Interviewer: The target is the ATP-dependent Clp protease adaptor ClpS from Phycisphaerae: MSQATQTAPETATETVVAPKPMRAGPMGPWAVIVHNDNINTFDFVIRCLREIARLEMNMAVTKTNEIHHEGASQVTHTHREHAELICERLQGRGLTVTVEPA

The starting design is a 94-residue minibinder: DEERERARREARRRMEEFLRGGRDPEALEEIAEFAARHGLLEELEEFAEELEARGLVSYAGLAAIYAHAHYYYRRRGEEVDNSRLIDLLERSER

Here is the predicted structure of the unmutated complex.
């Protein structure tokens, strides 16, 4: 059994989680994650996701439901600079948003 | 079963109380989530139609009601038609 464990999912083949860690760089996928809060209404969050994250209406509804009921949702993923811009714009609208390597 | 019947009676009680004079948006959201969580989606749709007919709730508020229902339907593996929800959201933007 190999002891090289540079990527966590590679060592648990029977229980591999679908998303494997990628070597993140500026051009790699970065996730924009919106977290639930008690302030923003359902329709406001949807509008933000459509306008800033450019989601289609059905996807914006789906992601907003996930945020509300599950506590957070990855609303999009893209290269780092773009993900950071999306995050900043959503934060400017009052949403709670983080960016992390996908 | 007995738990679902208790939930149905409670949901109807809260809905009737809201229709008599409730105007608190948080109370409305709590009613919708309670009914949806317990699978009372026919009752929830009837409630939403009554709210709309009486002009008691904005289009955005109605959309939130349907969104709660759709989330729980989807979690139970049931197919959901989003057309009504999308129409309400589009109307709320005008």
């Amino acid at each position: 059994m190999s002891q090289a464990t540079q990527t966590a999912p590679e060592t648990a083949t029977e229980t591999v989680v679908a998303p494997k860690p990628m070597r993140a760089g500026p051009m790699g996928p970065w996730a924009v994650i919106v977290h639930n809060d008690n302030i923003n209404t359902f329709d406001f969050v949807i509008r933000c996701l459509r306008e800033i994250a450019r989601l289609e209406m059905n996807m914006a509804v789906t992601k907003t439901n996930e945020i509300h009921h599950e506590g957070a949702s990855q609303v999009t993923h893209t290269h780092r600079e773009h993900a950071e811009l999306i995050c900043e714009r959503l934060q400017g609208r009052g949403l709670t948003v983080t960016v992390e390597p996908a | 079963d007995e738990e679902r019947e208790r939930a149905r009676r409670e949901a109807r009680r809260r809905m009737e109380e809201f229709l008599r004079g409730g105007r608190d948006p948080e109370a409305l959201e709590e009613i919708a989530e309670f009914a949806a969580r317990h699978g009372l989606l026919e009752e929830l749709e009837e409630f939403a139609e009554e709210l709309e007919a009486r002009g008691l709730v904005s289009y955005a508020g109605l959309a939130a009601i349907y969104a709660h229902a759709h989330y729980y339907y989807r979690r139970r593996g049931e197919e959901v038609d989003n057309s009504r929800l999308i129409d309400l959201l589009e109307r709320s933007e005008r």

Designer: All structures and binding outcomes here are computed predictions, not experimental measurements.

Interviewer: The binder's Tyr71, in helix 4, lies against the target's Asn65, His69 and Glu70 and hydrogen-bonds to Glu70. Is predicted binding worse or better with Y71A?

Designer: Worse. The model finds no reliable placement for the binder, probably because alanine gives up both the ring's packing and the hydrogen bond.

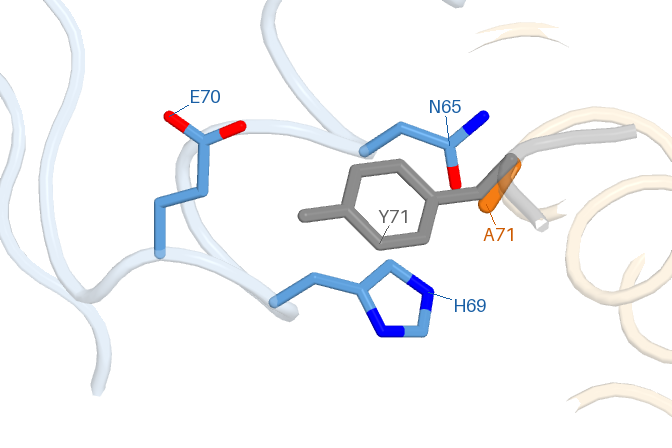
Y71A, overlaid on the earlier design's pose near the target's Asn65, His69 and Glu70, with the old side chain gray, the new one orange and target residues blue. Each close-up shows one of several predicted models, with close polar atoms joined by dashes; the description keeps to bonds found in a majority of the models.

Interviewer: Ala60, in the same helix, rests against the target's Asp43. Does A60M leave modelled binding intact?

Designer: No, it impairs it, and no convincing complex emerges. There may be too little room for methionine here.

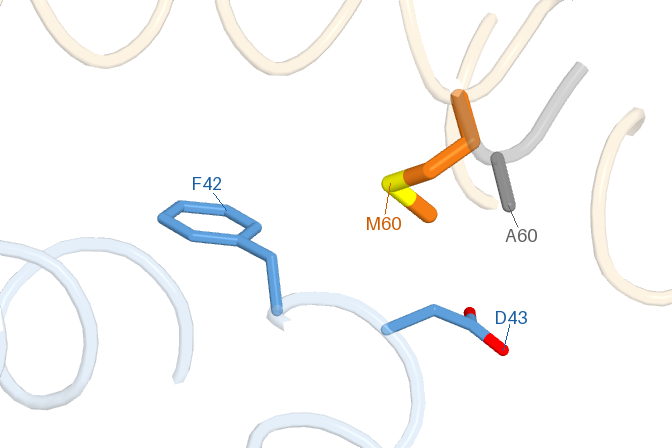
A60M with the target's Phe42 and Asp43.

Interviewer: Asn82, in the binder's helix 5, just grazes the target's Asn58. Would N82Q count as affinity-maturing in the predictions?

Designer: Yes, and it becomes the baseline. Gln82 hydrogen-bonds to Asn58 and meets the target's Val61, while the binder's Ile86 also settles against Asn58. The extra methylene probably brings the amide within reach.

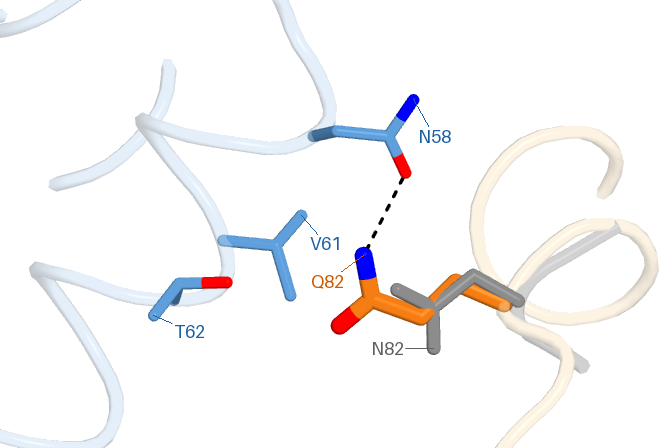
N82Q with the target's Asn58, Val61 and Thr62.

Interviewer: Ala64, in helix 4, only brushes the target's Phe42. Is computed binding worse or better with A64V?

Designer: Neither; it is about the same, so the baseline keeps alanine. Valine does pack against Phe42, but the added contact brings no evident benefit.

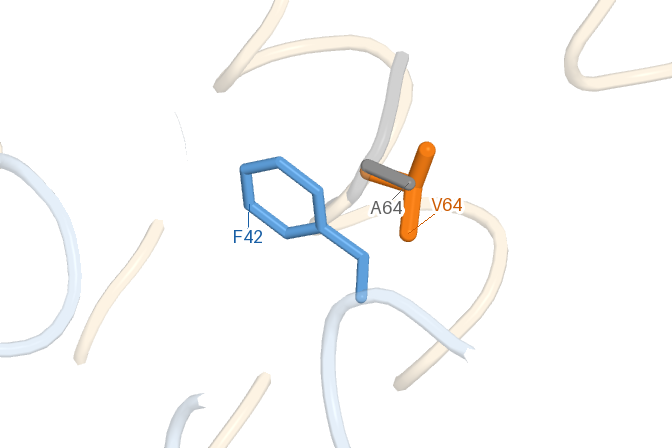
A64V beside the target's Phe42.

Interviewer: Y71F removes the hydroxyl from the tyrosine that bonds to the target's Glu70. Does that leave predicted binding intact?

Designer: No, it impairs it, and the binder's position becomes uncertain. Since the ring remains, the hydroxyl's bond to Glu70 seems to matter in its own right.

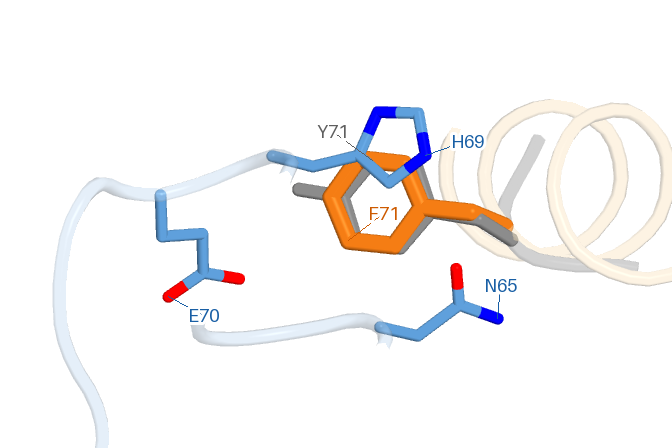
Y71F with the target's Asn65, His69 and Glu70.

Interviewer: In helix 2, Glu26 has no consistent target contact, and Glu33 hydrogen-bonds to the target's His68. Are E26R and E33D together expected to mature affinity?

Designer: Yes, and both enter the baseline. Arg26 hydrogen-bonds to the backbone of the target's Asn38 and Ile39 and leans on Ile39, while Asp33 only skims the target's His68 and His69. Arginine's long reach suits a loop's exposed carbonyls, but neither substitution can be credited separately.

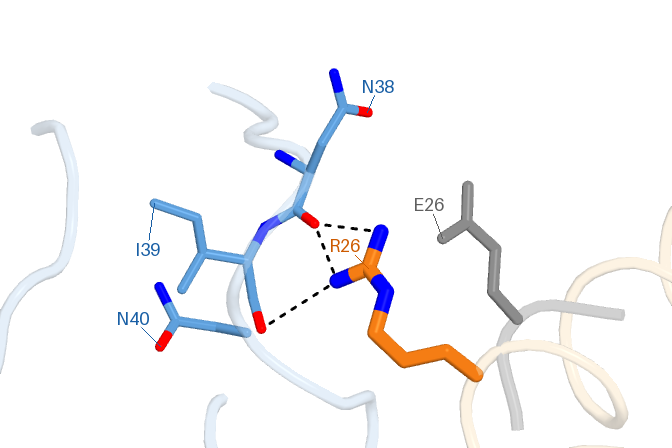
E26R beside the target's Asn38, Ile39 and Asn40.

Interviewer: The binder has its own His68, in helix 4, touching the target's His68 and hydrogen-bonding to its His69. Is modelled binding worse or better with H68L?

Designer: Much worse, with no dependable docking. Branched leucine may be a poor substitute for a flat ring against those histidines.

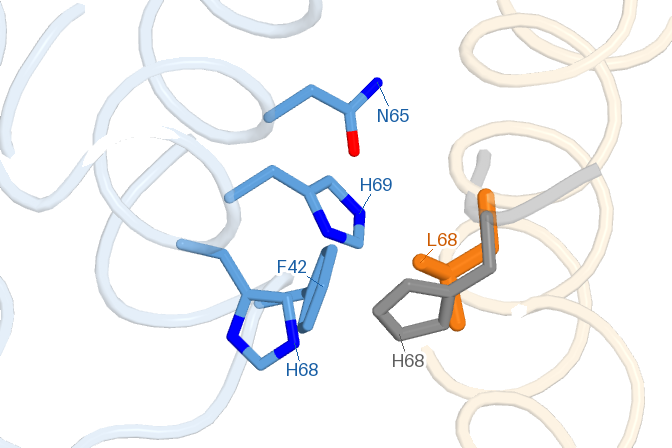
The binder's H68L with the target's Phe42, Asn65, His68 and His69.

Interviewer: Ala64 now sits against the target's Phe42, and Gln82 bonds to its Asn58. Do A64V and Q82H together leave predicted binding intact?

Designer: No, they impair it severely, and the model cannot place the binder with confidence. A64V was neutral earlier, so suspicion falls on histidine, which lacks glutamine's flexible amide. But the baseline has changed since, and Q82H is not isolated.

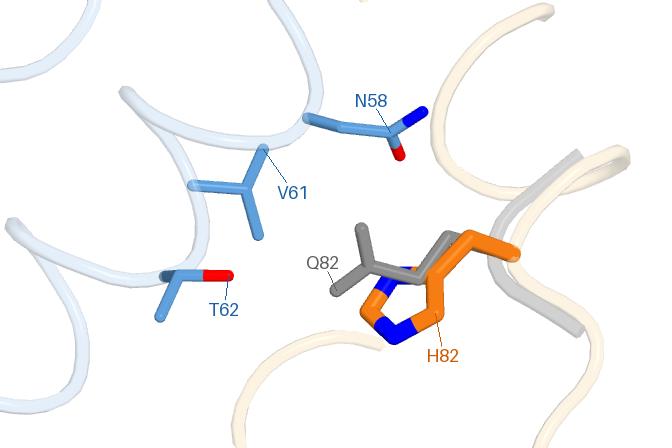
Q82H with the target's Asn58, Val61 and Thr62.

Interviewer: Leu85, in helix 5, contacts the target's Val61. Would L85W be a predicted affinity-maturing change?

Designer: No, it erodes affinity sharply and yields no credible arrangement. The indole is perhaps too bulky for the space beside Val61.

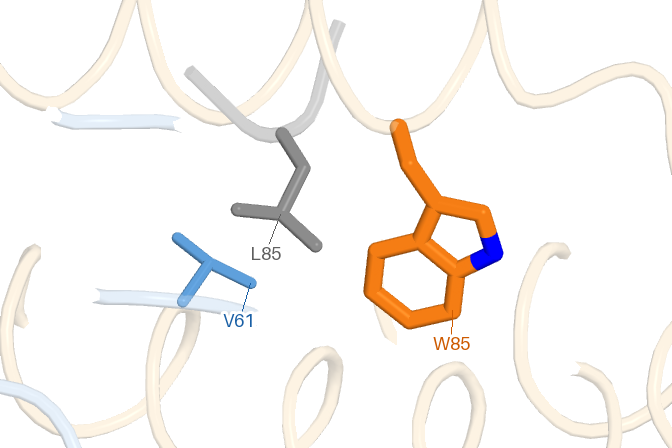
L85W, overlaid on the earlier design's pose, beside the target's Val61.

Interviewer: A turn along, Leu89 nestles against the target's Ile46 and Met57. Is computed binding worse or better with L89T?

Designer: Far worse, and the binding mode is left unresolved. Threonine is shorter and more polar, so it probably covers this hydrophobic patch poorly.

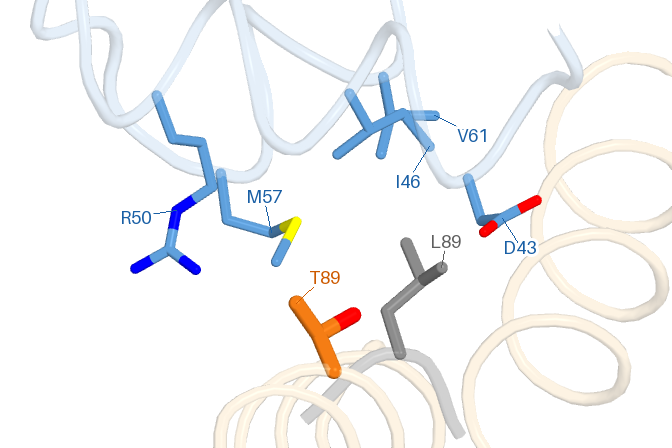
L89T with the target's Asp43, Ile46, Arg50, Met57 and Val61.

Interviewer: Return to the binder's His68, against the target's His68 and His69. Does H68F leave modelled binding intact?

Designer: Yes, and it improves it, giving a new baseline. Phe68 keeps contact with both histidines and adds the target's Phe42. The hydrogen bond to His69 goes, as do Arg26's contacts with the target's Ile39. Taken with the leucine result, this suggests that an aromatic ring matters more here than the hydrogen bond.

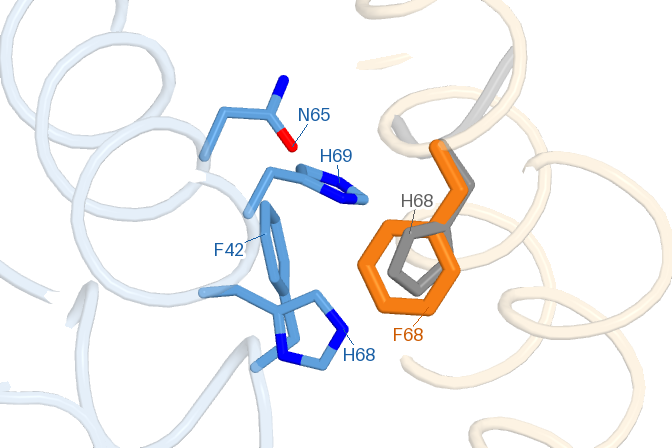
The binder's H68F with the target's Phe42, Asn65, His68 and His69.

Interviewer: Tyr71 still spans the target's Asn65, His69 and Glu70. Is Y71S expected to mature affinity?

Designer: No, it erodes it greatly. Ser71 touches and hydrogen-bonds to His69 but reaches neither Asn65 nor Glu70. Elsewhere, the binder's Ala67 loses its backbone bond to Asn65, Phe68 leaves His69, and Ile86 leaves Asn58. The hydroxyl apparently needs tyrosine's ring to position it.

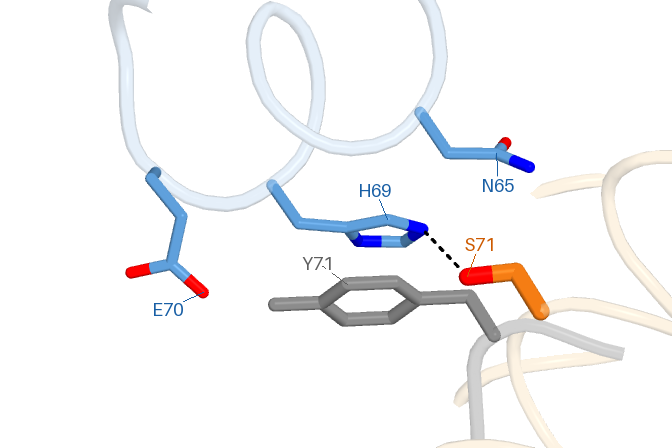
Y71S with the target's Asn65, His69 and Glu70.

Interviewer: The binder's Phe68 touches the target's Phe42, His68 and His69, and Leu85 touches its Val61. Is predicted binding worse or better with F68L plus L85K?

Designer: Much worse, with no trustworthy complex. Losing the ring fits the earlier leucine result, but this variant cannot separate the two effects.

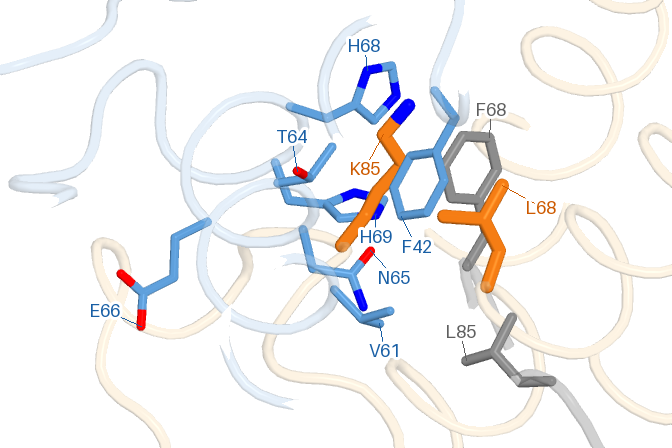
F68L and L85K, overlaid on the earlier design's pose, with the target's Phe42, Val61, Thr64, Asn65, Glu66, His68 and His69.

Interviewer: Ala67, in helix 4, touches the target's Phe42 and bonds to its Asn65 through the backbone. Does A67L leave computed binding intact?

Designer: No, it impairs it. Leu67 packs against both residues, and the binder's Glu93 picks up the target's Arg47, but the backbone bond disappears, along with Tyr71's bond to Glu70. The larger side chain may nudge the helix out of position.

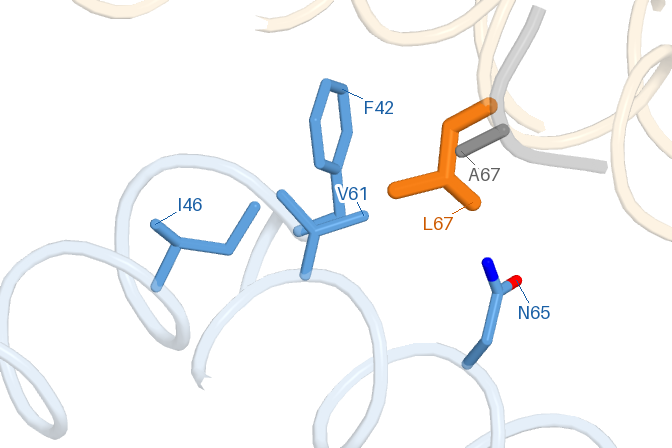
A67L with the target's Phe42, Ile46, Val61 and Asn65.

Interviewer: Take L85K alone, replacing the leucine against the target's Val61. Would it mature predicted affinity?

Designer: No, it erodes it heavily. Lys85 still lies against Val61, so the contacts don't explain the drop. Positive charge may be unwelcome here.

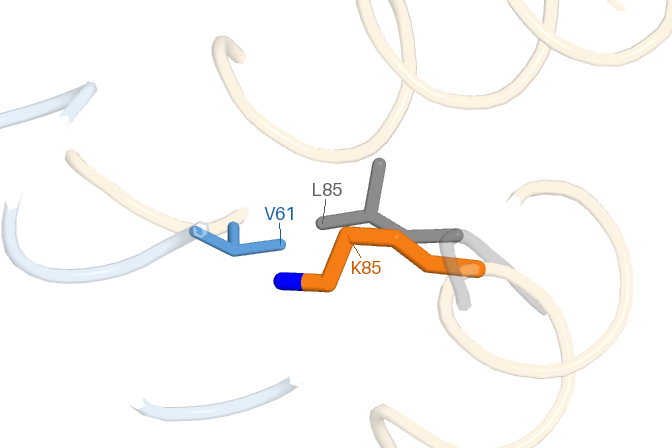
L85K beside the target's Val61.

Interviewer: Y71E puts an acid in place of the tyrosine on the target's Asn65, His69 and Glu70. Is modelled binding worse or better?

Designer: Far worse. Glu71 touches only His69, which the binder's Arg75 now reaches and Phe68 lets go. Glutamate lacks the ring and would likely repel Glu70.

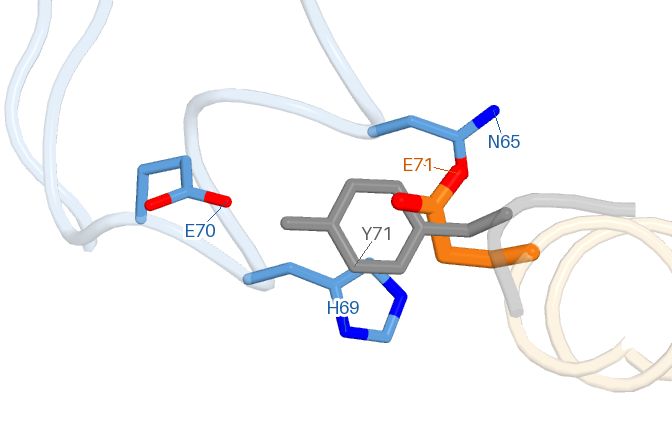
Y71E with the target's Asn65, His69 and Glu70.

Interviewer: L85E puts an acid in place of the leucine on the target's Val61. Does it leave predicted binding intact?

Designer: Yes, and it improves it, so it is kept. Glu85 hardly meets Val61, but the binder's Gln82 gains a hydrogen bond to the target's Thr62, and Leu89 regains contact with its Asp43. Close packing at position 85 seems dispensable. Given the lysine result, charge may matter, though no salt bridge explains the gain.

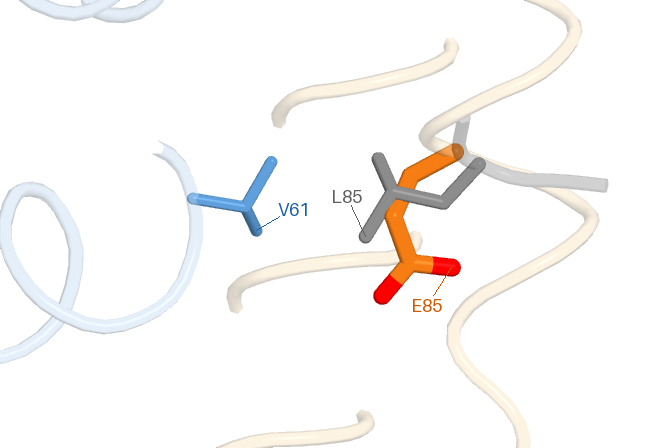
L85E beside the target's Val61.

Interviewer: Which design is best overall?

Designer: That one, carrying E26R, E33D, H68F, N82Q and L85E. It is predicted to bind far better than the starting design, with a confidently modelled interface.

Its sequence is: DEERERARREARRRMEEFLRGGRDPRALEEIADFAARHGLLEELEEFAEELEARGLVSYAGLAAIYAFAHYYYRRRGEEVDQSREIDLLERSER

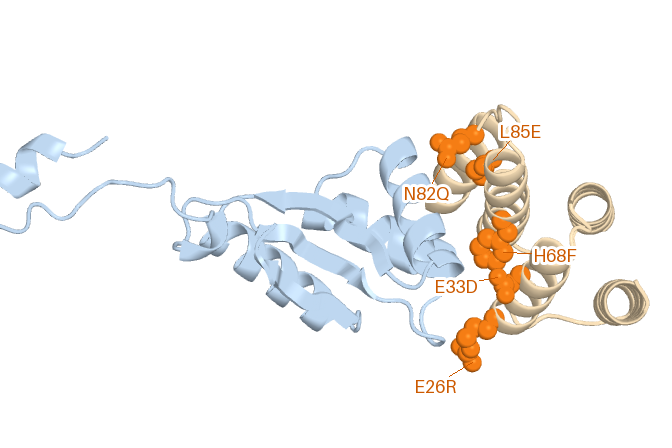
The final complex, with the target pale blue, the binder pale orange and side chains that differ from the start as orange spheres.

Interviewer: What does this target want from a binder?

Designer: On helix 4, the predictions favor tyrosine at 71, with its ring against the target's Asn65 and His69 and its hydroxyl bonded to Glu70. They favor an aromatic ring at 68, phenylalanine over histidine, against the target's Phe42, His68 and His69. Alanine suits positions 60 and 67, facing Asp43 and Phe42, while valine at 64 adds nothing.

On helix 5, they favor leucine at 89 over the target's Ile46 and Met57, glutamine at 82 within reach of Asn58 or Thr62, and glutamate at 85. On helix 2, Arg26 and Asp33 are favored as a pair, ending up against the target's Thr41 and His68 respectively.

Other binder residues contribute contacts whose importance is untested: Glu29 bonds to the backbone of the target's Phe42, Ile86 covers Met57 and Asn58, and Glu93 forms a salt bridge with Arg50.

The predictions argue against trading away tyrosine's ring or hydroxyl at 71, adding bulk at 60 or 67, and placing leucine at 68, threonine at 89, or tryptophan or lysine at 85.